Target: probable endolytic peptidoglycan transglycosylase RlpA from Candidatus Nomurabacteria.

Target sequence: MLKPSGLKKGVGYVGELTKAKLNKILDGLLGNKKLKTTQTLNGKASYYASSLQNNRTASGERYDGQKYTAAHKTLPFGTKVRVVNTNNNRSVVLKINDRGPFVKNRLIDISRIAARDIGLLSAGVANVKVYVLK

Starting minibinder: QNRYAHFSPRLQEIIRIQRENPNGTLRAVPGVWELPTSELERILRELEAEPEDELTDFLKHLRDLIRNILRRRRQ

Predicted complex (target, then binder):
């Protein structure tokens, strides 16, 4: 069991590293929270098959299931979106770096790590609300 | 009716693969980044000759992807 004040406990300077790591995480989250919603979309989400690892996306970046990325038919590459699973209210912020999905009634496909974070892995498909951030 | 019968065999194959994927999830179009420039140019001419309202969302994506690849290869 880890305590937040491990600086005094000889868990010690893991505490200093943990503080720096936590600040990086908070800077990322706060940076994303400075972004304002410009559009809201509703639809179904799924996630990339693991067989797509390292395939080039439409942006030219390679898909990596451990990065927070998504595919959308028209949003510009680099666009940040918050995706909320409406069944459990979990959310994640993603960067658009790919095109698709091109399946009827599918709004967005998200990376595997994003799907894990919002509880999508077991269902495969979920209703989501997508907040487009600028 | 095959609305794509006038397309080249390679373009028809790309369309077929996309439609027959059970997930419909060729989010990246595998292999297109590796096609020779001359083949990409040929496919692009076919897509650009098609009226805009006859292009599916996938074909519009494929056209934009090929334009991006060719632009990068000129750099």
């Amino acid at each position: 069991m880890l305590k937040p004040s491990g600086l005094k406990k000889g868990v010690g300077y893991v505490g200093e590293l943990t503080k720096a790591k936590l600040n990086k995480i908070l800077d990322g989250l706060l940076g994303n929270k400075k972004l304002k919603t410009t559009q809201t979309l509703n639809g179904k989400a799924s996630y990339y098959a693991s067989s797509l690892q390292n395939n080039r996306t439409a942006s030219g970046e390679r898909y990596d299931g451990q990065k927070y990325t998504a595919a959308h038919k028209t949003l510009p590459f680099g666009t940040k979106v918050r995706v909320v699973n409406t069944n459990n209210n979990r959310s994640v912020v993603l960067k658009i770096n790919d095109r698709g999905p091109f399946v009827k009634n599918r709004l967005i496909d998200i990376s595997r790590i994003a799907a894990r974070d919002i509880g999508l892995l077991s269902a495969g498909v979920a209703n989501v609300k997508v907040y487009v951030l600028k | 009716q095959n609305r794509y019968a006038h397309f080249s065999p390679r373009l028809q194959e790309i369309i077929r693969i996309q439609r027959e994927n059970p997930n419909g999830t060729l989010r990246a179009v595998p292999g297109v980044w590796e096609l020779p420039t001359s083949e990409l140019e040929r496919i692009l001419r076919e897509l650009e000759a098609e009226p805009e309202d006859e292009l599916t969302d996938f074909l519009k994506h494929l056209r934009d992807l090929i334009r991006n690849i060719l632009r990068r290869r000129r750099q």

All structures and binding effects here are predictions, and experiments might show something different.

## Mutant 1

What happens when the starting binder receives p.Leu26Met and p.Pro30Arg in helix 2, p.Arg42Glu in helix 3 and p.Arg72Leu in helix 4?

Prediction: Affinity increases in the model, and all four changes are kept. Leu26 only grazes target Phe102, whereas Met26, in a shifted pose, lies against target Tyr48, Leu52, Asn55, Thr57 and Tyr63. Its flexible, nonpolar chain plausibly suits this partly aromatic patch. Arg30 meets target Asn55 more fully than proline does, and binder Asn23 gains hydrogen bonds to the target backbone at Tyr47 and Ala49. Position 42 stays off the interface, and Leu72 gives up a hydrogen bond to target Ser59.

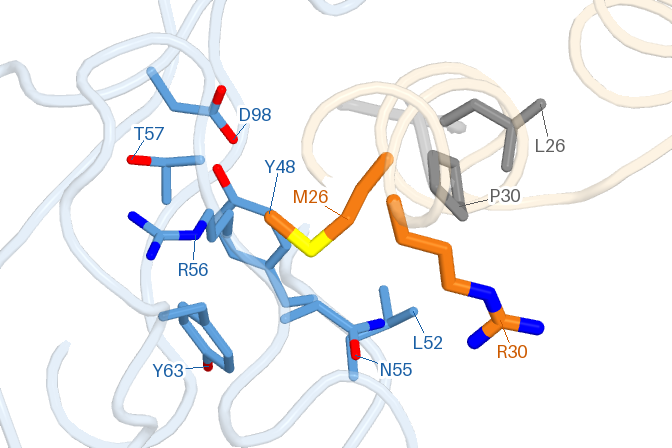
Changes p.Leu26Met and p.Pro30Arg near target Tyr48, Leu52, Asn55 and Tyr63, with old side chains gray, new ones orange and target residues blue. Here and below, any dashes link polar atoms that lie close in one sampled model; the text counts only contacts that most of the models share.

## Mutant 2

How does mutant 1 respond to p.Met26Glu, p.Arg30Lys and p.Glu34Tyr, all in helix 2?

Prediction: The result is a much poorer predicted binder, with no reliable placement on the target. Glu26 would bring a charge to methionine's patch around target Tyr48 and Leu52, a plausible cost. Lys30 also alters the partner of target Asn55, while Glu34 has no lasting contact to lose.

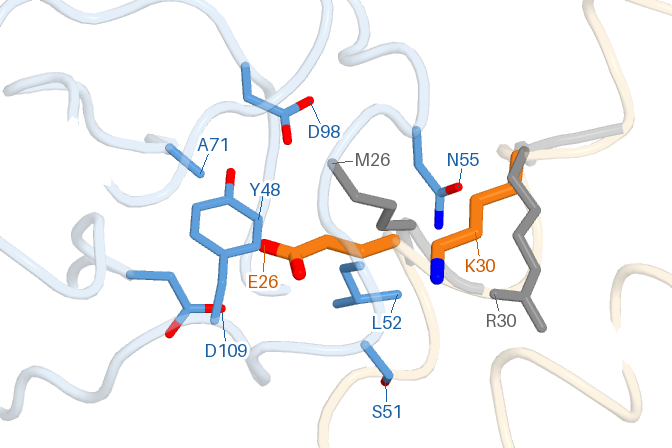
Changes p.Met26Glu and p.Arg30Lys overlaid on the earlier pose, near target Tyr48, Leu52 and Asn55.

## Mutant 3

What follows from p.Gln18Ile in helix 1, p.Met26Lys, and p.Asp57Leu and p.Leu65Asp in helix 4?

Prediction: Modelled affinity decreases sharply from mutant 1, and the binding arrangement becomes uncertain. Isoleucine cannot reproduce the hydrogen bond from Gln18 to the target's Phe102 backbone, and lysine puts a charge at position 26. Contacts of Asp57 with target Phe102 and, lightly, Leu65 with target Ala58 are also at stake.

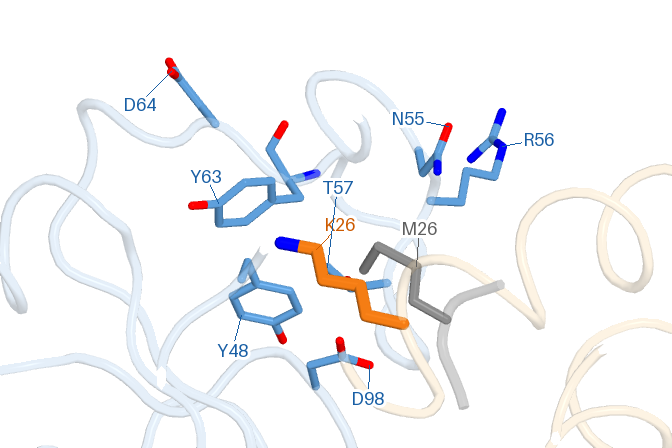
Change p.Met26Lys overlaid on the earlier pose, near target Tyr48, Asn55 and Tyr63.

## Mutant 4

How do p.Gln18His and p.Arg30Glu fare alongside p.Arg67Glu and p.Asn68Thr in helix 4?

Prediction: They are predicted to destabilize the complex greatly relative to mutant 1, leaving its geometry unresolved. Arg67 and Asn68 have no persistent target partners, so suspicion falls on the others. Histidine may miss glutamine's hydrogen bond, and glutamate shortens the side chain facing target Asn55 and reverses its charge.

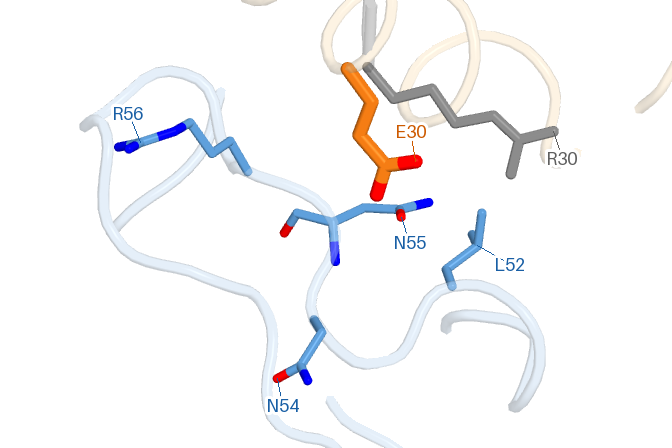
Change p.Arg30Glu overlaid on the earlier pose, near target Asn55 and Arg56.

## Mutant 5

What is the effect of pairing p.Arg30Leu with p.Leu65Trp?

Prediction: This is a far poorer predicted binder than mutant 1 and cannot be placed with confidence. Leucine lacks arginine's reach and polar tip beside target Asn55. Tryptophan may be too bulky where Leu65 just brushes target Ala58.

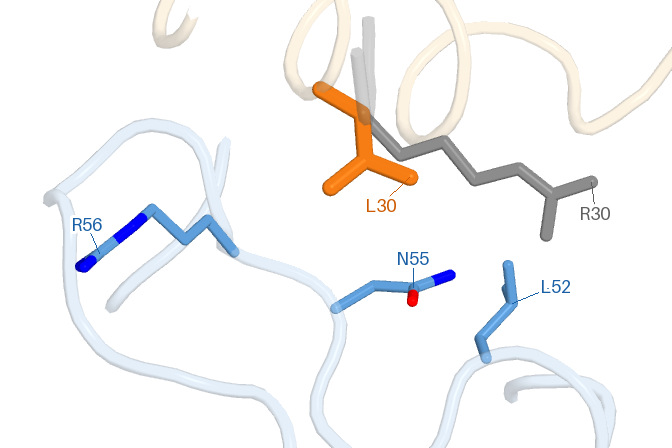
Change p.Arg30Leu beside target Leu52, Asn55 and Arg56.

## Mutant 6

What comes of combining p.Asn23His, in the loop before helix 2, with p.Arg30Tyr, p.Asp57Tyr and helix 4's p.Phe58Met?

Prediction: Computed affinity decreases steeply against mutant 1, and no dependable pose emerges. A histidine ring may not match the small amide of Asn23, which hydrogen-bonds to the target backbone at Tyr47 and Ala49. The other changes replace side chains resting on target Asn55 and Phe102, so the cause stays open.

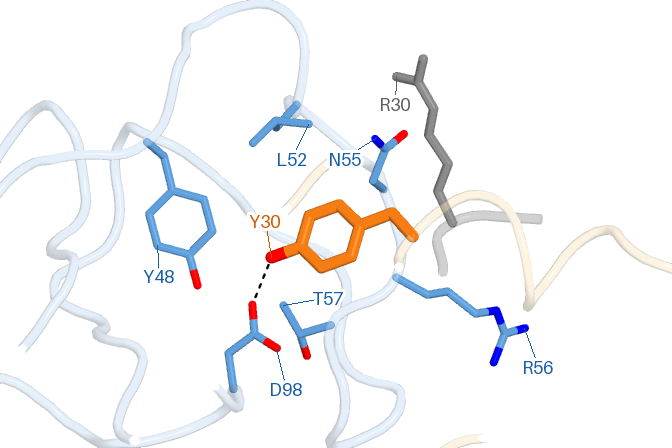
Change p.Arg30Tyr near target Leu52, Asn55 and Arg56.

## Mutant 7

What do p.Val29Asn in helix 2 and the reversion p.Leu72Arg do?

Prediction: They yield a better predicted binder than mutant 1, and this becomes the best design so far. Neither Val29 nor Leu72 holds a target contact. Asn29 lightly touches target Ala58 and Asp98, while Met26 trades target Tyr63 for Arg56. Arg72 sits near that same target arginine, normally a repulsive pairing, so the contacts do not clearly explain the gain.

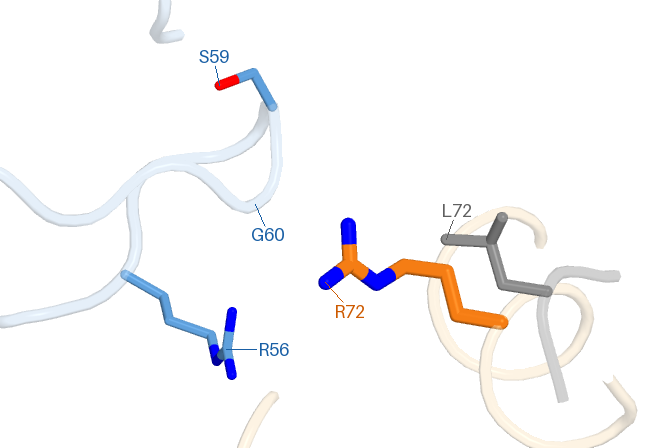
Change p.Leu72Arg near target Arg56, Ser59 and Gly60.

## Mutant 8

How does mutant 7 respond to the chemically similar replacements p.Gln18Glu, p.Arg30Lys and p.Phe58Leu?

Prediction: Predicted affinity decreases greatly. Glu18 and Leu58 touch target Phe102, but glutamate lacks the amide donor for Gln18's backbone hydrogen bond. Lys30 scarcely reaches target Asn55. The binder shifts, and its Asn23 loses its hydrogen bonds and its contact with target Leu52, suggesting that modest changes can disturb anchors elsewhere.

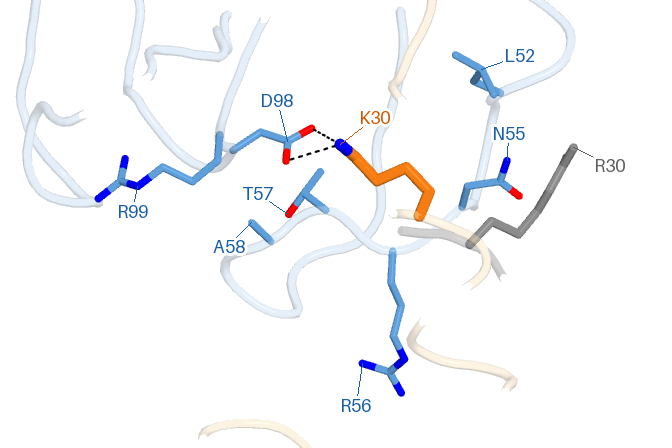
Change p.Arg30Lys near target Leu52, Asn55 and Arg56.

## Mutant 9

What happens with p.Gln18Phe, p.Trp33Tyr in helix 2 and p.His61Tyr in helix 4?

Prediction: The set is predicted to destabilize the complex substantially compared with mutant 7. Phe18 touches target Phe102 but cannot supply glutamine's hydrogen bond. Tyr33 keeps tryptophan's contact with target Arg56 and its bond to the Thr57 backbone, but the smaller ring misses target Gly60. Tyr61 adds target Ala58 to histidine's partners, Arg99 and Phe102, and Arg30 now hydrogen-bonds to target Asn55. These gains apparently fail to compensate.

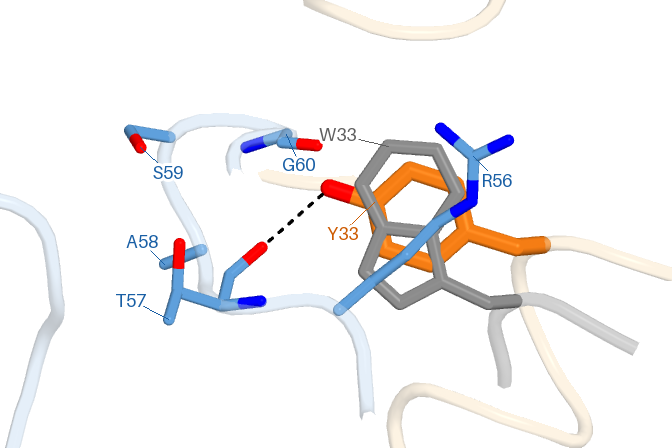
Change p.Trp33Tyr beside target Arg56, Thr57 and Gly60.

## Mutant 10

What follows from p.His6Arg in the binder's first loop and p.Ala49Arg in its helix 3?

Prediction: The mutant is a much poorer predicted binder than mutant 7. Neither position has a steady target partner before or after, so contacts offer no explanation. Added positive charge or an effect on the binder's fold could be responsible.

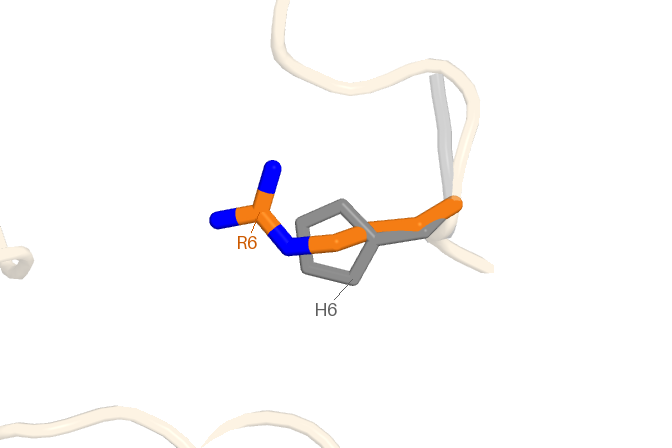
Change p.His6Arg, with no target residue close enough to draw.

## Mutant 11

How do p.Trp33Phe, p.Leu65Ile and p.Arg72Tyr fare together?

Prediction: Modelled affinity decreases markedly from mutant 7, with no trustworthy arrangement of the complex. Phenylalanine lacks the ring NH that lets Trp33 bond to the target's Thr57 backbone. Isoleucine's branching may fit poorly against target Ala58. Tyr72 removes the positive charge near target Arg56, without rescuing the combination.

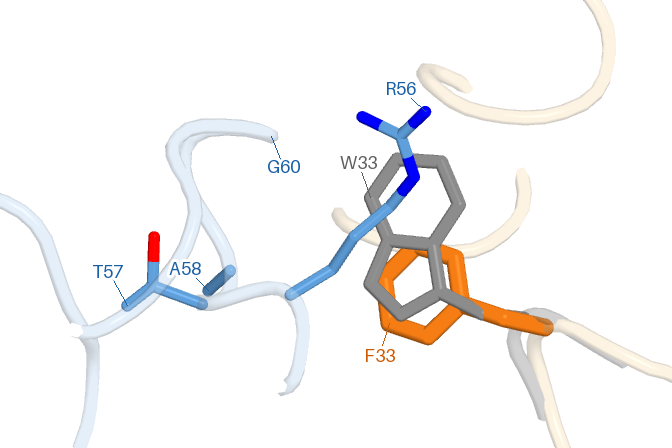
Change p.Trp33Phe overlaid on the earlier pose, near target Arg56, Thr57 and Gly60.

## Mutant 12

What is the effect of p.Gln18Asp, p.Met26Gln, p.Phe58Arg and p.Leu65Met?

Prediction: They are predicted to destabilize mutant 7's complex severely, and the binder's position is unclear. Glutamine is about as long as methionine but polar, which may suit target Tyr48 and Leu52 less well. Asp18 lacks the donor for the target's Phe102 backbone, Arg58 replaces a ring against that residue, and Met65 alters the partner of target Ala58.

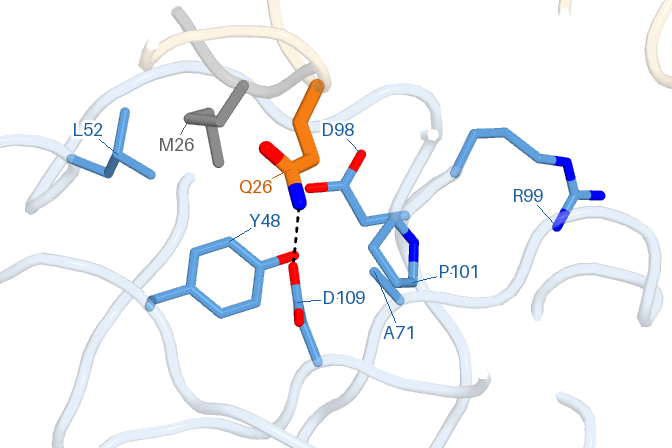
Change p.Met26Gln near target Tyr48, Leu52 and Asp98.

## Mutant 13

What comes of combining p.His6Arg, p.Thr56Asp in the loop before helix 4, and p.Asn68Ser?

Prediction: This is a better predicted binder than mutant 7 and takes over as the best design so far. Positions 6 and 56 remain without lasting target contacts, and Ser68 drops asparagine's faint touch on target Ala58, so their contacts do not explain the gain. Arg6 appears tolerated here, pointing tentatively to p.Ala49Arg as the problem in mutant 10.

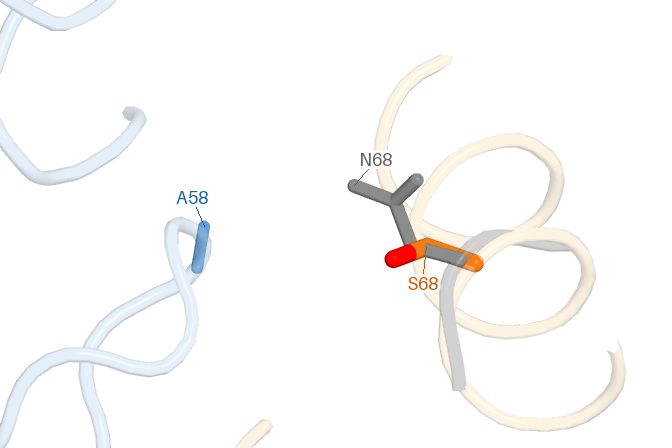
Change p.Asn68Ser near target Ala58.

## Mutant 14

How does mutant 13 respond to p.Arg30Ser, p.Phe58Trp, p.His61Tyr and p.Arg72Leu?

Prediction: Predicted affinity decreases considerably. Ser30 still meets target Asn55, Trp58 still meets target Phe102, and Tyr61 again adds target Ala58. However, Met26 loses target Thr57, and Leu72 forfeits the hydrogen bond Arg72 makes to the target's Ser59 backbone in mutant 13. Leu72 also occurs in the improved mutant 1, so it may not be the main cause.

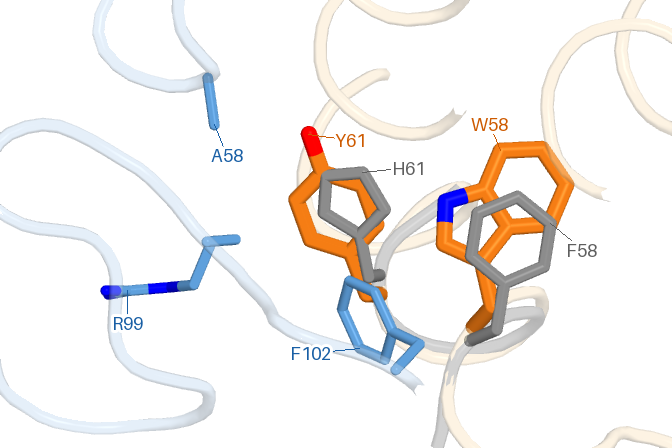
Changes p.His61Tyr and p.Phe58Trp beside target Ala58, Arg99 and Phe102.

## Mutant 15

What do p.Asn29Tyr and p.Phe58Ile do?

Prediction: They give a far poorer predicted binder than mutant 13, without a convincing bound structure. Tyrosine may crowd the spot where Asn29 skims target Ala58 and Asp98, while isoleucine offers no aromatic face to target Phe102.

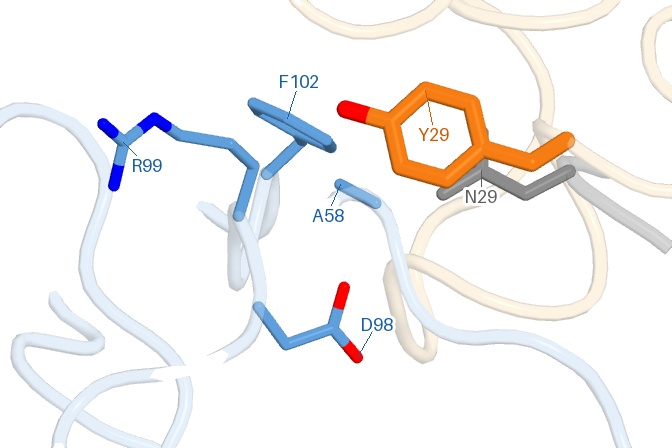
Change p.Asn29Tyr near target Ala58, Asp98 and Arg99.

## Mutant 16

What happens with p.Gln18Met, p.Asp57Tyr and p.Phe58Leu?

Prediction: Computed affinity decreases sharply relative to mutant 13. Met18 and Leu58 touch target Phe102, but without glutamine's hydrogen bond or phenylalanine's ring, and Tyr57 leaves it for target Thr74. Binder Arg27 also loses target Leu52. New contacts from binder Asn21 to target Val103 and Arg106 seem insufficient to offset this.

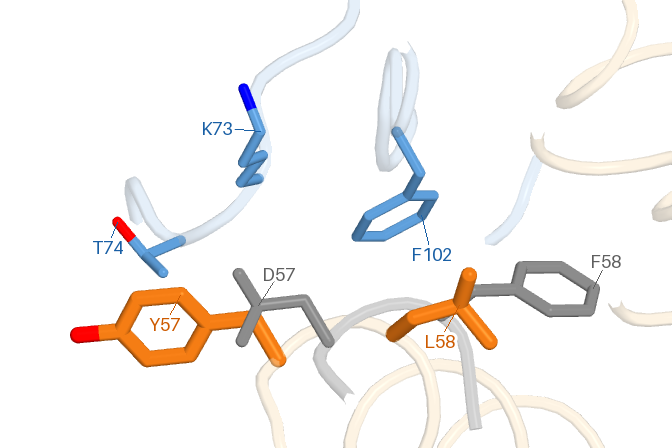
Changes p.Asp57Tyr and p.Phe58Leu near target Lys73, Thr74 and Phe102.

## What the predictions favor

Mutant 13 is the best design overall, a far better predicted binder than the start, with a confidently modelled interface. It carries p.His6Arg, p.Leu26Met, p.Val29Asn, p.Pro30Arg, p.Arg42Glu, p.Thr56Asp and p.Asn68Ser.

Final sequence: QNRYARFSPRLQEIIRIQRENPNGTMRANRGVWELPTSELEEILRELEAEPEDELDDFLKHLRDLIRSILRRRRQ

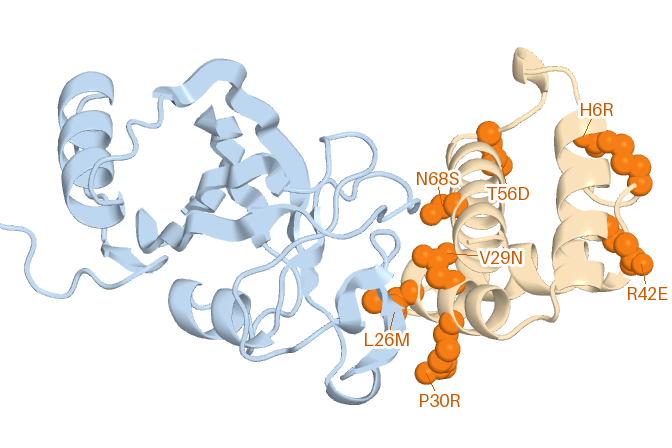
The final complex, with the target pale blue, the binder pale orange and side chains that differ from the start as orange spheres.

Every mutant combines changes, so preferences at individual positions are inferences. The predictions favor flexible, nonpolar Met26 against target Tyr48 and Leu52, long Arg30 against target Asn55, and broad Trp33 across target Arg56 and Gly60. Around target Phe102, they favor Asp57 and the moderately sized rings of Phe58 and His61, with Leu65 against nearby target Ala58.

They also favor hydrogen-bonding side chains facing the target's backbone: Gln18 to Phe102, Asn23 to Tyr47 and Ala49, Trp33 to Thr57 and, less certainly, Arg72 to Ser59.

The predictions argue against charged or polar residues at binder position 26, bulky rings at 29 and 65, and replacing Gln18, Arg30, Trp33 or Phe58, even with similar residues. Extra contacts do not appear to make up for disturbing these anchors.